# Shaping a minibinder for UPF0122 protein JBW_02127

How can a small helical protein cover an oily patch while also accommodating the charges around it? This site on UPF0122 protein JBW_02127, from Sporomusaceae, poses that problem, with aromatic rings and leucines lying beside acidic and basic side chains. All structures and binding outcomes here are computed predictions, not measurements.

Target sequence: MRIILLFDFYGALLTKKQQLAIEMHHLNDLSLAEIADELGVTRQAVHDILKRAEQVLTEYEEKLKFVEKHQREQQAIQHIYELMHELPKEVQQVPTLRLALQELNCLLDYSKEV

Starting binder: SRRRRRIRNMLRNLAEAEAEADRSTEEEEQDIKGYFRASTRPYEGEEDPEIRRLRAEAAEAIEEGVPYREFLRLATRFLRALLAQ

Structure prediction before any mutation:
Amino acid sequence: MRIILLFDFYGALLTKKQQLAIEMHHLNDLSLAEIADELGVTRQAVHDILKRAEQVLTEYEEKLKFVEKHQREQQAIQHIYELMHELPKEVQQVPTLRLALQELNCLLDYSKEV
Amino acid sequence: SRRRRRIRNMLRNLAEAEAEADRSTEEEEQDIKGYFRASTRPYEGEEDPEIRRLRAEAAEAIEEGVPYREFLRLATRFLRALLAQ
Repeated sequence: MRIILLFDFYGALLTKKQQLAIEMHHLNDLSLAEIADELGVTRQAVHDILKRAEQVLTEYEEKLKFVEKHQREQQAIQHIYELMHELPKEVQQVPTLRLALQELNCLLDYSKEV
Repeated sequence: SRRRRRIRNMLRNLAEAEAEADRSTEEEEQDIKGYFRASTRPYEGEEDPEIRRLRAEAAEAIEEGVPYREFLRLATRFLRALLAQ
């Protein structure tokens, strides 16, 4: 899950070979042996490619914090959404509040990233 | 799509960097510029000439030493145009 999220934000920073290795292993569940066959390299080379790719993703996150900021924003949006759902039902039915609840729900990533 | 999501993420993050530009360090600014250049490389060959022009303007702003906030403005304009496609 965390490597996939890092890949969503920073994948363009990887070489093509690194991108393919991350996709095959983390998104498509291929084994190192299967990836090695696909890329025409040894299993050890696949391991090294993946390790380096994950280091690059992590190093950029340490500099830019895009994932951390995204996660904090999601937590704040979720909290606001929960607070608004604690209001009396009559208040929640006010049209402008219903629209605000819809907008908050659309901003939450849980259905897009699960 | 993953392409559109990546463009949206870039736009959000650069727009937020613009809002925080008063507190940025030179190191953070260079990291953001490097990120923009690397992340937008796949769009160098965009067929739409306006999209190519907008990217070129933002990329040249990095080399010409344009103020960081102005670079961010150009970069987000490019990303908005790319997303609207």

At the start, Arg2 and Arg5 on the binder's first helix form salt bridges with target Asp8, while Glu16 and Glu20 pair with target Lys69. Its second helix lays Ile32 and Tyr35 against target Phe66. Each design is made from, and compared with, the best so far, called the reference.

## Charged edges and aromatic centre

What is R2Q/E16D/D31E likely to do to binding?

Prediction: Likely diminish it greatly. Glutamine cannot keep binder Arg2's salt bridge to target Asp8, the acid facing target Lys69 shortens, and the one against target Lys63 lengthens. No reliable pose emerges, and the three effects cannot be separated.

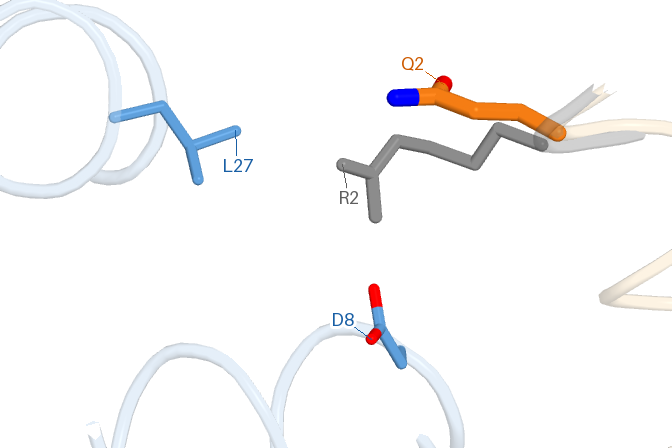
R2Q overlaid on the reference pose near target Asp8 and Leu27, with the old side chain gray, the new one orange and target residues blue. Only one of the repeated predictions is pictured each time, with dashes for its possible hydrogen bonds; the text follows the consensus of the predictions, so the two can differ.

Would N9I likely compromise the binder's hold on the target?

Prediction: Yes, it likely would. Binder Asn9, in the first helix, rests against target Phe9. Isoleucine seems a natural partner for that ring, but this design's placement is uncertain, leaving the loss unexplained.

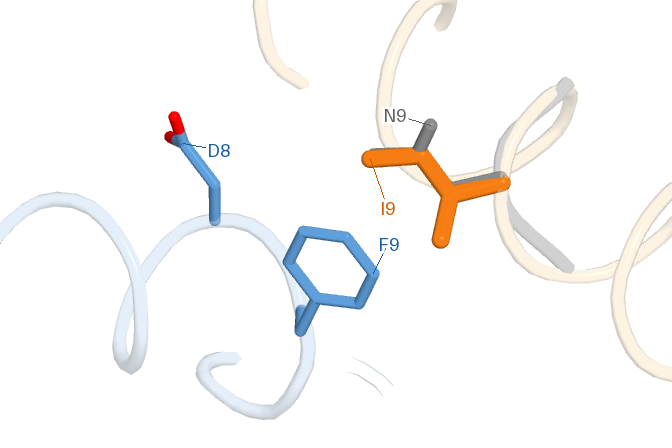
N9I beside target Asp8 and Phe9.

Could N13I give the binder a tighter hold?

Prediction: No, a much looser one. One turn along, binder Asn13 contacts target Phe66. With isoleucine there is no dependable pose, suggesting that extra hydrophobic surface here is not enough.

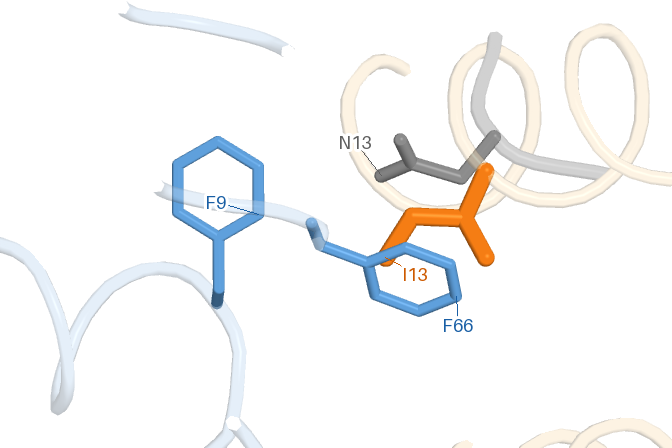
N13I overlaid on the reference pose near target Phe9 and Phe66.

How does A38Y compare with the reference?

Prediction: It probably underperforms by a wide margin. Binder Ala38, in the second helix, only grazes target Ala12 and Leu13. Tyrosine may be too bulky for that space, though no trustworthy pose confirms this.

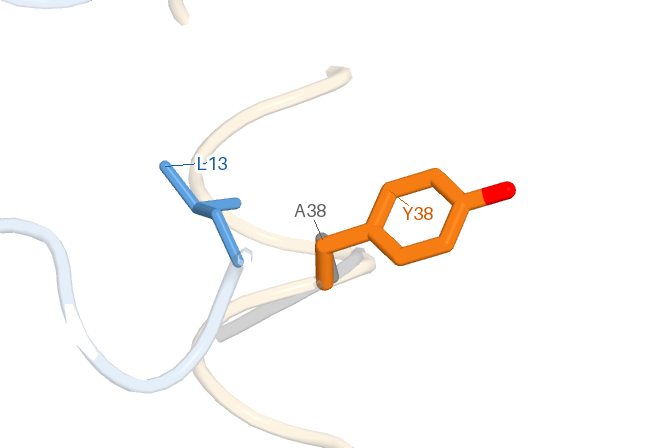
A38Y overlaid on the reference pose near target Leu13.

Does N13F make this a better binder?

Prediction: No, probably a worse one. Replacing binder Asn13 offers target Phe66 an aromatic partner, yet no clear binding arrangement results. Both larger, nonpolar replacements lose on their own, hinting at limited room.

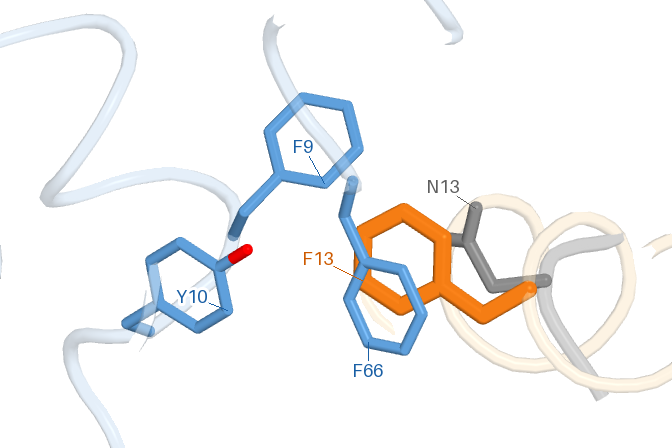
N13F overlaid on the reference pose near target Phe9, Tyr10 and Phe66.

## Around target Asp8, Lys63 and Lys69

What is R2V likely to do to binding?

Prediction: Likely diminish it sharply. Valine has neither the reach nor the charge that lets binder Arg2 pair with target Asp8, which may be why the complex becomes uncertain.

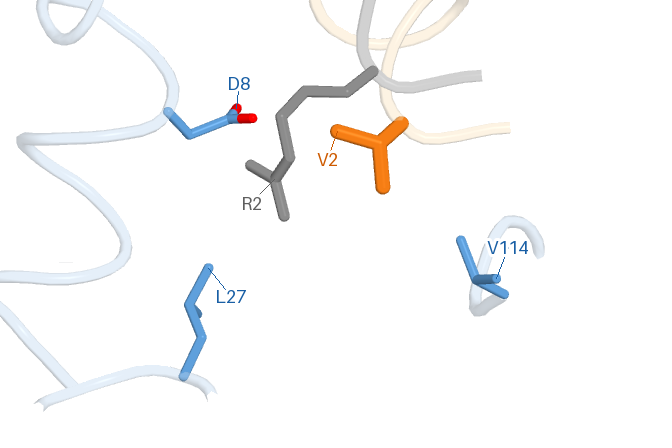
R2V with target Asp8, Leu27 and Val114.

Would D31S likely compromise the hold?

Prediction: Yes, it probably weakens. Binder Asp31, in the second helix, lies against target Lys63. Neutral serine presumably gives up attraction to that lysine, although its own contacts cannot be assigned.

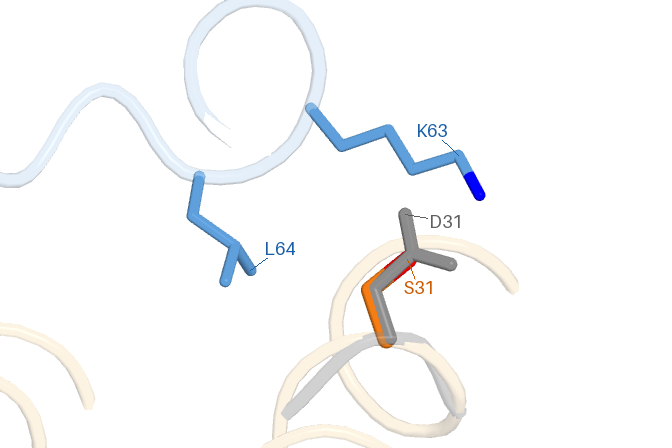
D31S overlaid on the reference pose near target Lys63 and Leu64.

Could R2W/R5H/D31L tighten the hold?

Prediction: No, a looser hold is expected. The binder gives up both arginines that pair with target Asp8, plus the acid beside target Lys63. Lost charge pairing is a plausible cause, but the pose is unresolved and no single change can be blamed.

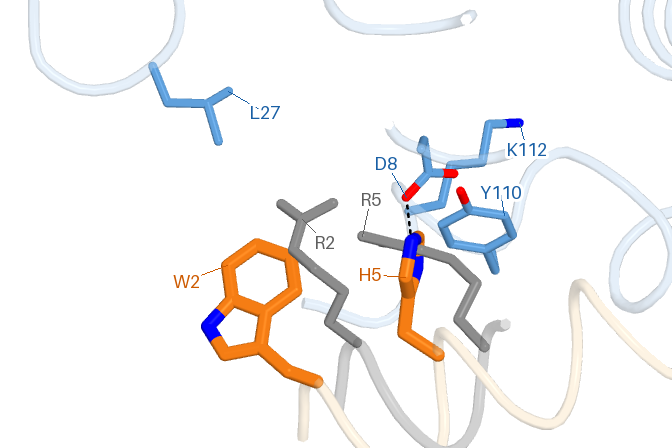
R2W/R5H with target Asp8, Leu27, Tyr110 and Lys112.

How does R2L fare against the reference?

Prediction: It probably underperforms. Leucine costs less than valine, but it too removes the bridge to target Asp8 and leaves the placement doubtful. Every replacement of binder Arg2 so far is consistent with the starting pose relying on that charge.

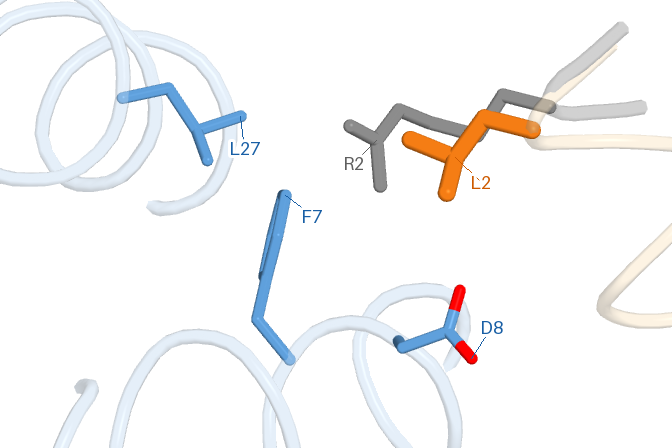
R2L with target Phe7, Asp8 and Leu27.

Does E16M/E20T/I32L make a better binder?

Prediction: No, likely a far worse one. Both binder acids that bridge to target Lys69 disappear, and the side chain against target Phe66 changes shape. The lost bridges may matter, but neither a settled pose nor an isolated change establishes that.

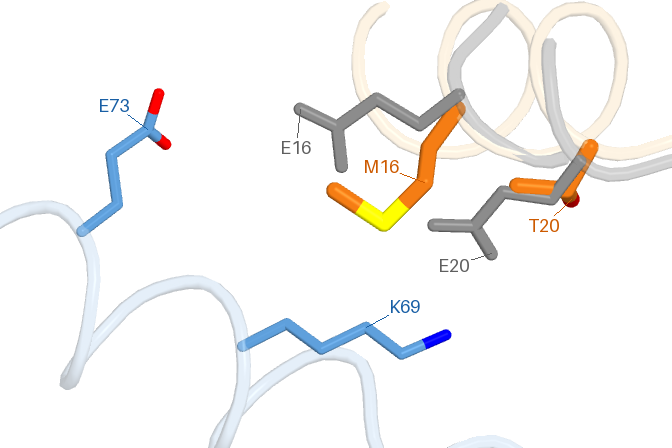
E16M/E20T with target Lys69 and Glu73.

What is E16K likely to do to binding?

Prediction: Likely diminish it greatly. Binder Glu16 pairs with target Lys69 but sits near the like charge of target Glu73. Lysine would reverse both relationships. No convincing pose results, suggesting that the bridge outweighs the repulsion.

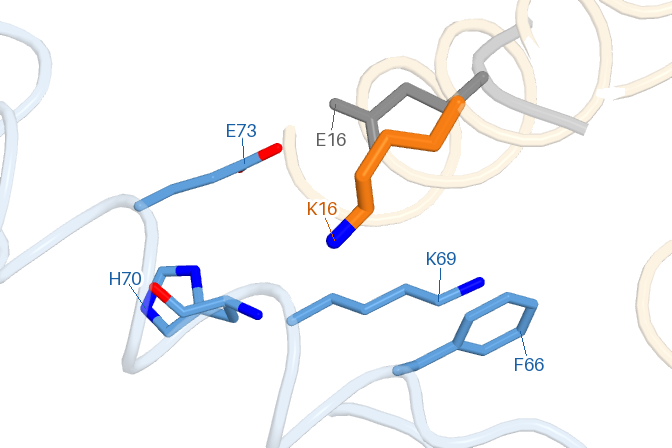
E16K with target Phe66, Lys69, His70 and Glu73.

## Around target Phe9 and Phe66

Would N9I/N13I/Y35L likely compromise the hold?

Prediction: Unlikely; the hold probably tightens greatly, and this design becomes the reference. Binder Ile9 keeps asparagine's contact with target Phe9 and adds Asp8, while binder Ile13 reaches target Phe9 as well as Phe66. Where binder Tyr35 meets target Tyr10, Leu64 and Phe66, Leu35 lies against Tyr10 and Leu13. Elsewhere, binder Glu16 gains contact with target Phe66, and binder Asp31 now touches target Leu64 and exchanges simple contact with Lys63 for a salt bridge.

Each isoleucine loses on its own, so context matters. The smaller residue at binder position 35 may let both helices settle differently, but Y35L is never tested alone.

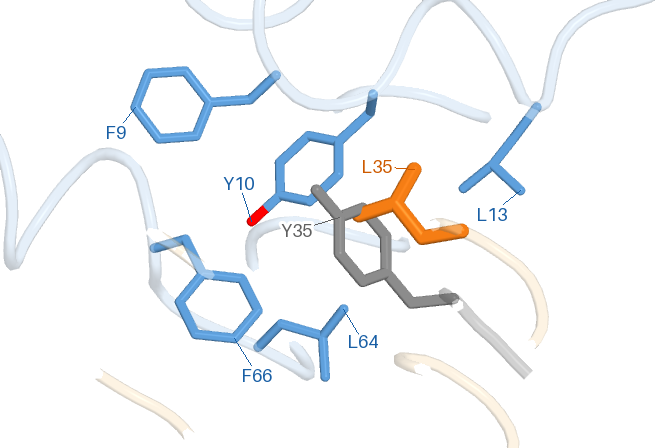
Y35L with target Phe9, Tyr10, Leu13, Leu64 and Phe66.

Could I13G give the binder a tighter hold?

Prediction: Yes, a tighter hold is expected, and the change is carried forward. Binder Ile13 covers target Phe9 and Phe66, whereas glycine merely brushes Phe66. The pose shifts: binder Arg6 gains packing and a salt bridge with target Asp8, and binder Arg5 reaches target Asp109. Binder Ile9 leaves target Asp8, and binder Glu16 moves away from target Phe66 and the repelling Glu73. Removing the side chain may allow a position with better charge pairing.

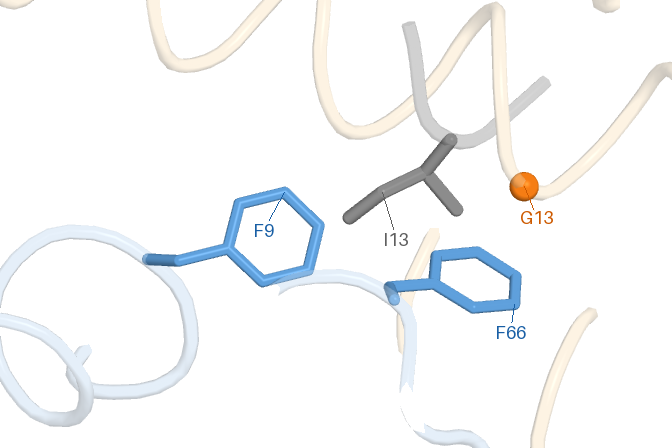
I13G beside target Phe9 and Phe66.

## Along the two binding helices

How does R5A/E16L/A21Y compare with the reference?

Prediction: It probably falls far short. Binder Ala5 loses arginine's contacts with target Asp8 and Asp109. Binder Leu16 touches target Phe66 and Lys69 but cannot form a salt bridge, and loop position 21 has no lasting contact before or after. In the shifted pose, binder Ile9 regains target Asp8, but binder Arg6 leaves Asp8 and Phe9. The added packing apparently cannot repay the lost charge pairs.

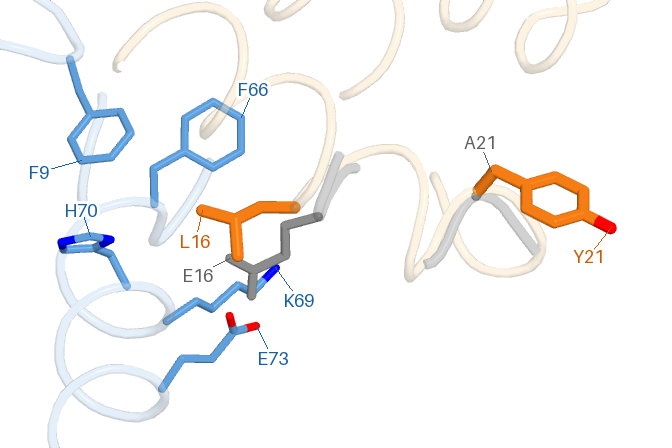
E16L/A21Y near target Phe9, Phe66, Lys69, His70 and Glu73, with the old binder overlaid on the new pose.

Does I9N make this a better binder?

Prediction: No, likely a far worse one. In the reference, binder Ile9 nestles among target Phe9, Phe66, Val67 and His70. Polar asparagine probably suits this largely nonpolar pocket poorly, and no reliable pose remains. The starting design prefers asparagine, so the preference appears to depend on the surrounding changes.

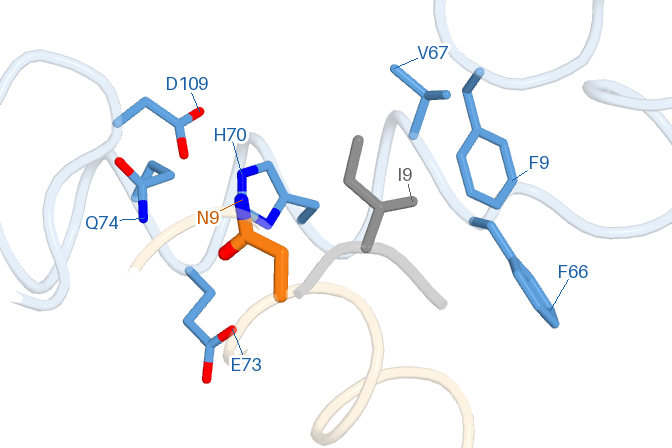
I9N overlaid on the reference pose, with target residues including Phe9, Phe66, Val67 and His70.

What is S24M/E28Q/D31I likely to do to binding?

Prediction: Likely diminish it greatly. Two previously unengaged binder positions reach the target: Met24, in a loop, skims target Leu64, and Gln28 contacts that leucine and hydrogen-bonds to the backbone of target Lys63. Binder Ile31 lies against target Tyr60, Lys63 and Leu64, but loses aspartate's bridge to Lys63.

As the pose shifts, binder Glu27 and Arg2 form bridges to target Lys63 and Asp8, respectively. However, binder Arg6 loses its bridge to target Asp8 and its contact with Phe9, and binder Arg5 leaves target Asp109. These distant losses may outweigh the gains.

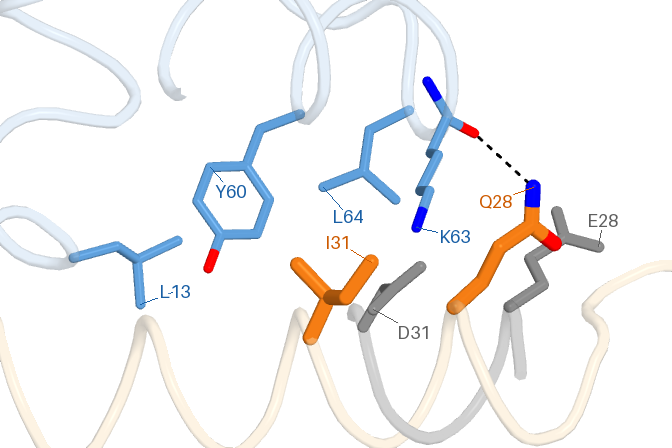
E28Q/D31I with target Leu13, Tyr60, Lys63 and Leu64.

Would E16L/E50R/F78V likely compromise the hold?

Prediction: Yes, probably severely. Binder Leu16 still touches target Lys69, but without glutamate's salt bridge. Binder positions 50 and 78, in the third and fourth helices, make no persistent target contact in either design. The missing bridge could contribute, as could an effect on the binder's own fold.

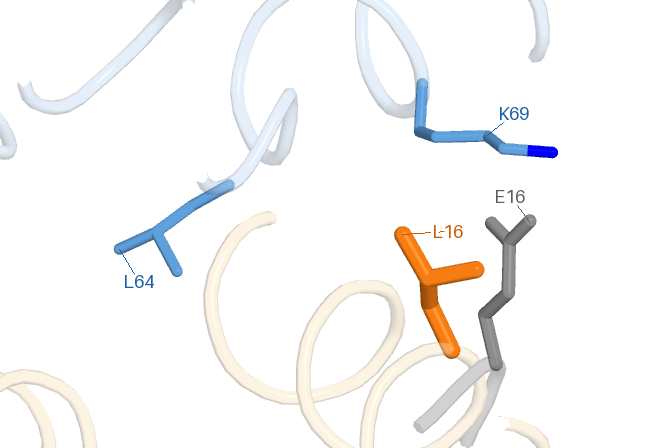
E16L with target Leu64 and Lys69.

## What this target wants

The best design carries N9I/N13G/Y35L relative to the start. It is predicted to bind far better, with a confidently modelled interface.

Final binder: SRRRRRIRIMLRGLAEAEAEADRSTEEEEQDIKGLFRASTRPYEGEEDPEIRRLRAEAAEAIEEGVPYREFLRLATRFLRALLAQ

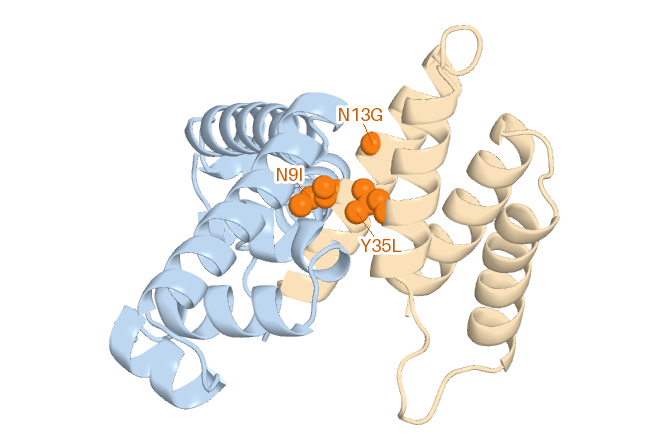
The final complex, with the target pale blue, the binder pale orange and side chains that differ from the start as orange spheres.

The predictions favor a centre of nonaromatic, hydrophobic side chains. Binder Ile9, Met10 and Leu35 all meet target Phe9 and Phe66, while binder Ile32 covers target Leu64 and Phe66. Small residues are preferred nearby, with glycine at binder position 13 and alanine at 38, against target Ala12.

Around that centre, they favor complementary charges. Binder Arg5 and Arg6 pair with target Asp8, binder Glu16 with target Lys69, and binder Asp31 with target Lys63. Binder Arg8 bridges to target Asp109 and hydrogen-bonds to the Cys106 backbone, and binder Arg12 lies along target Lys69 and Glu73, though neither arginine is varied.

The predictions disfavor trading charge pairs for hydrophobic contact, placing aromatic rings at binder positions 13 or 38, and returning position 9 to asparagine once the centre is repacked. They also favor judging central positions together, since a change that loses alone can belong to a winning combination.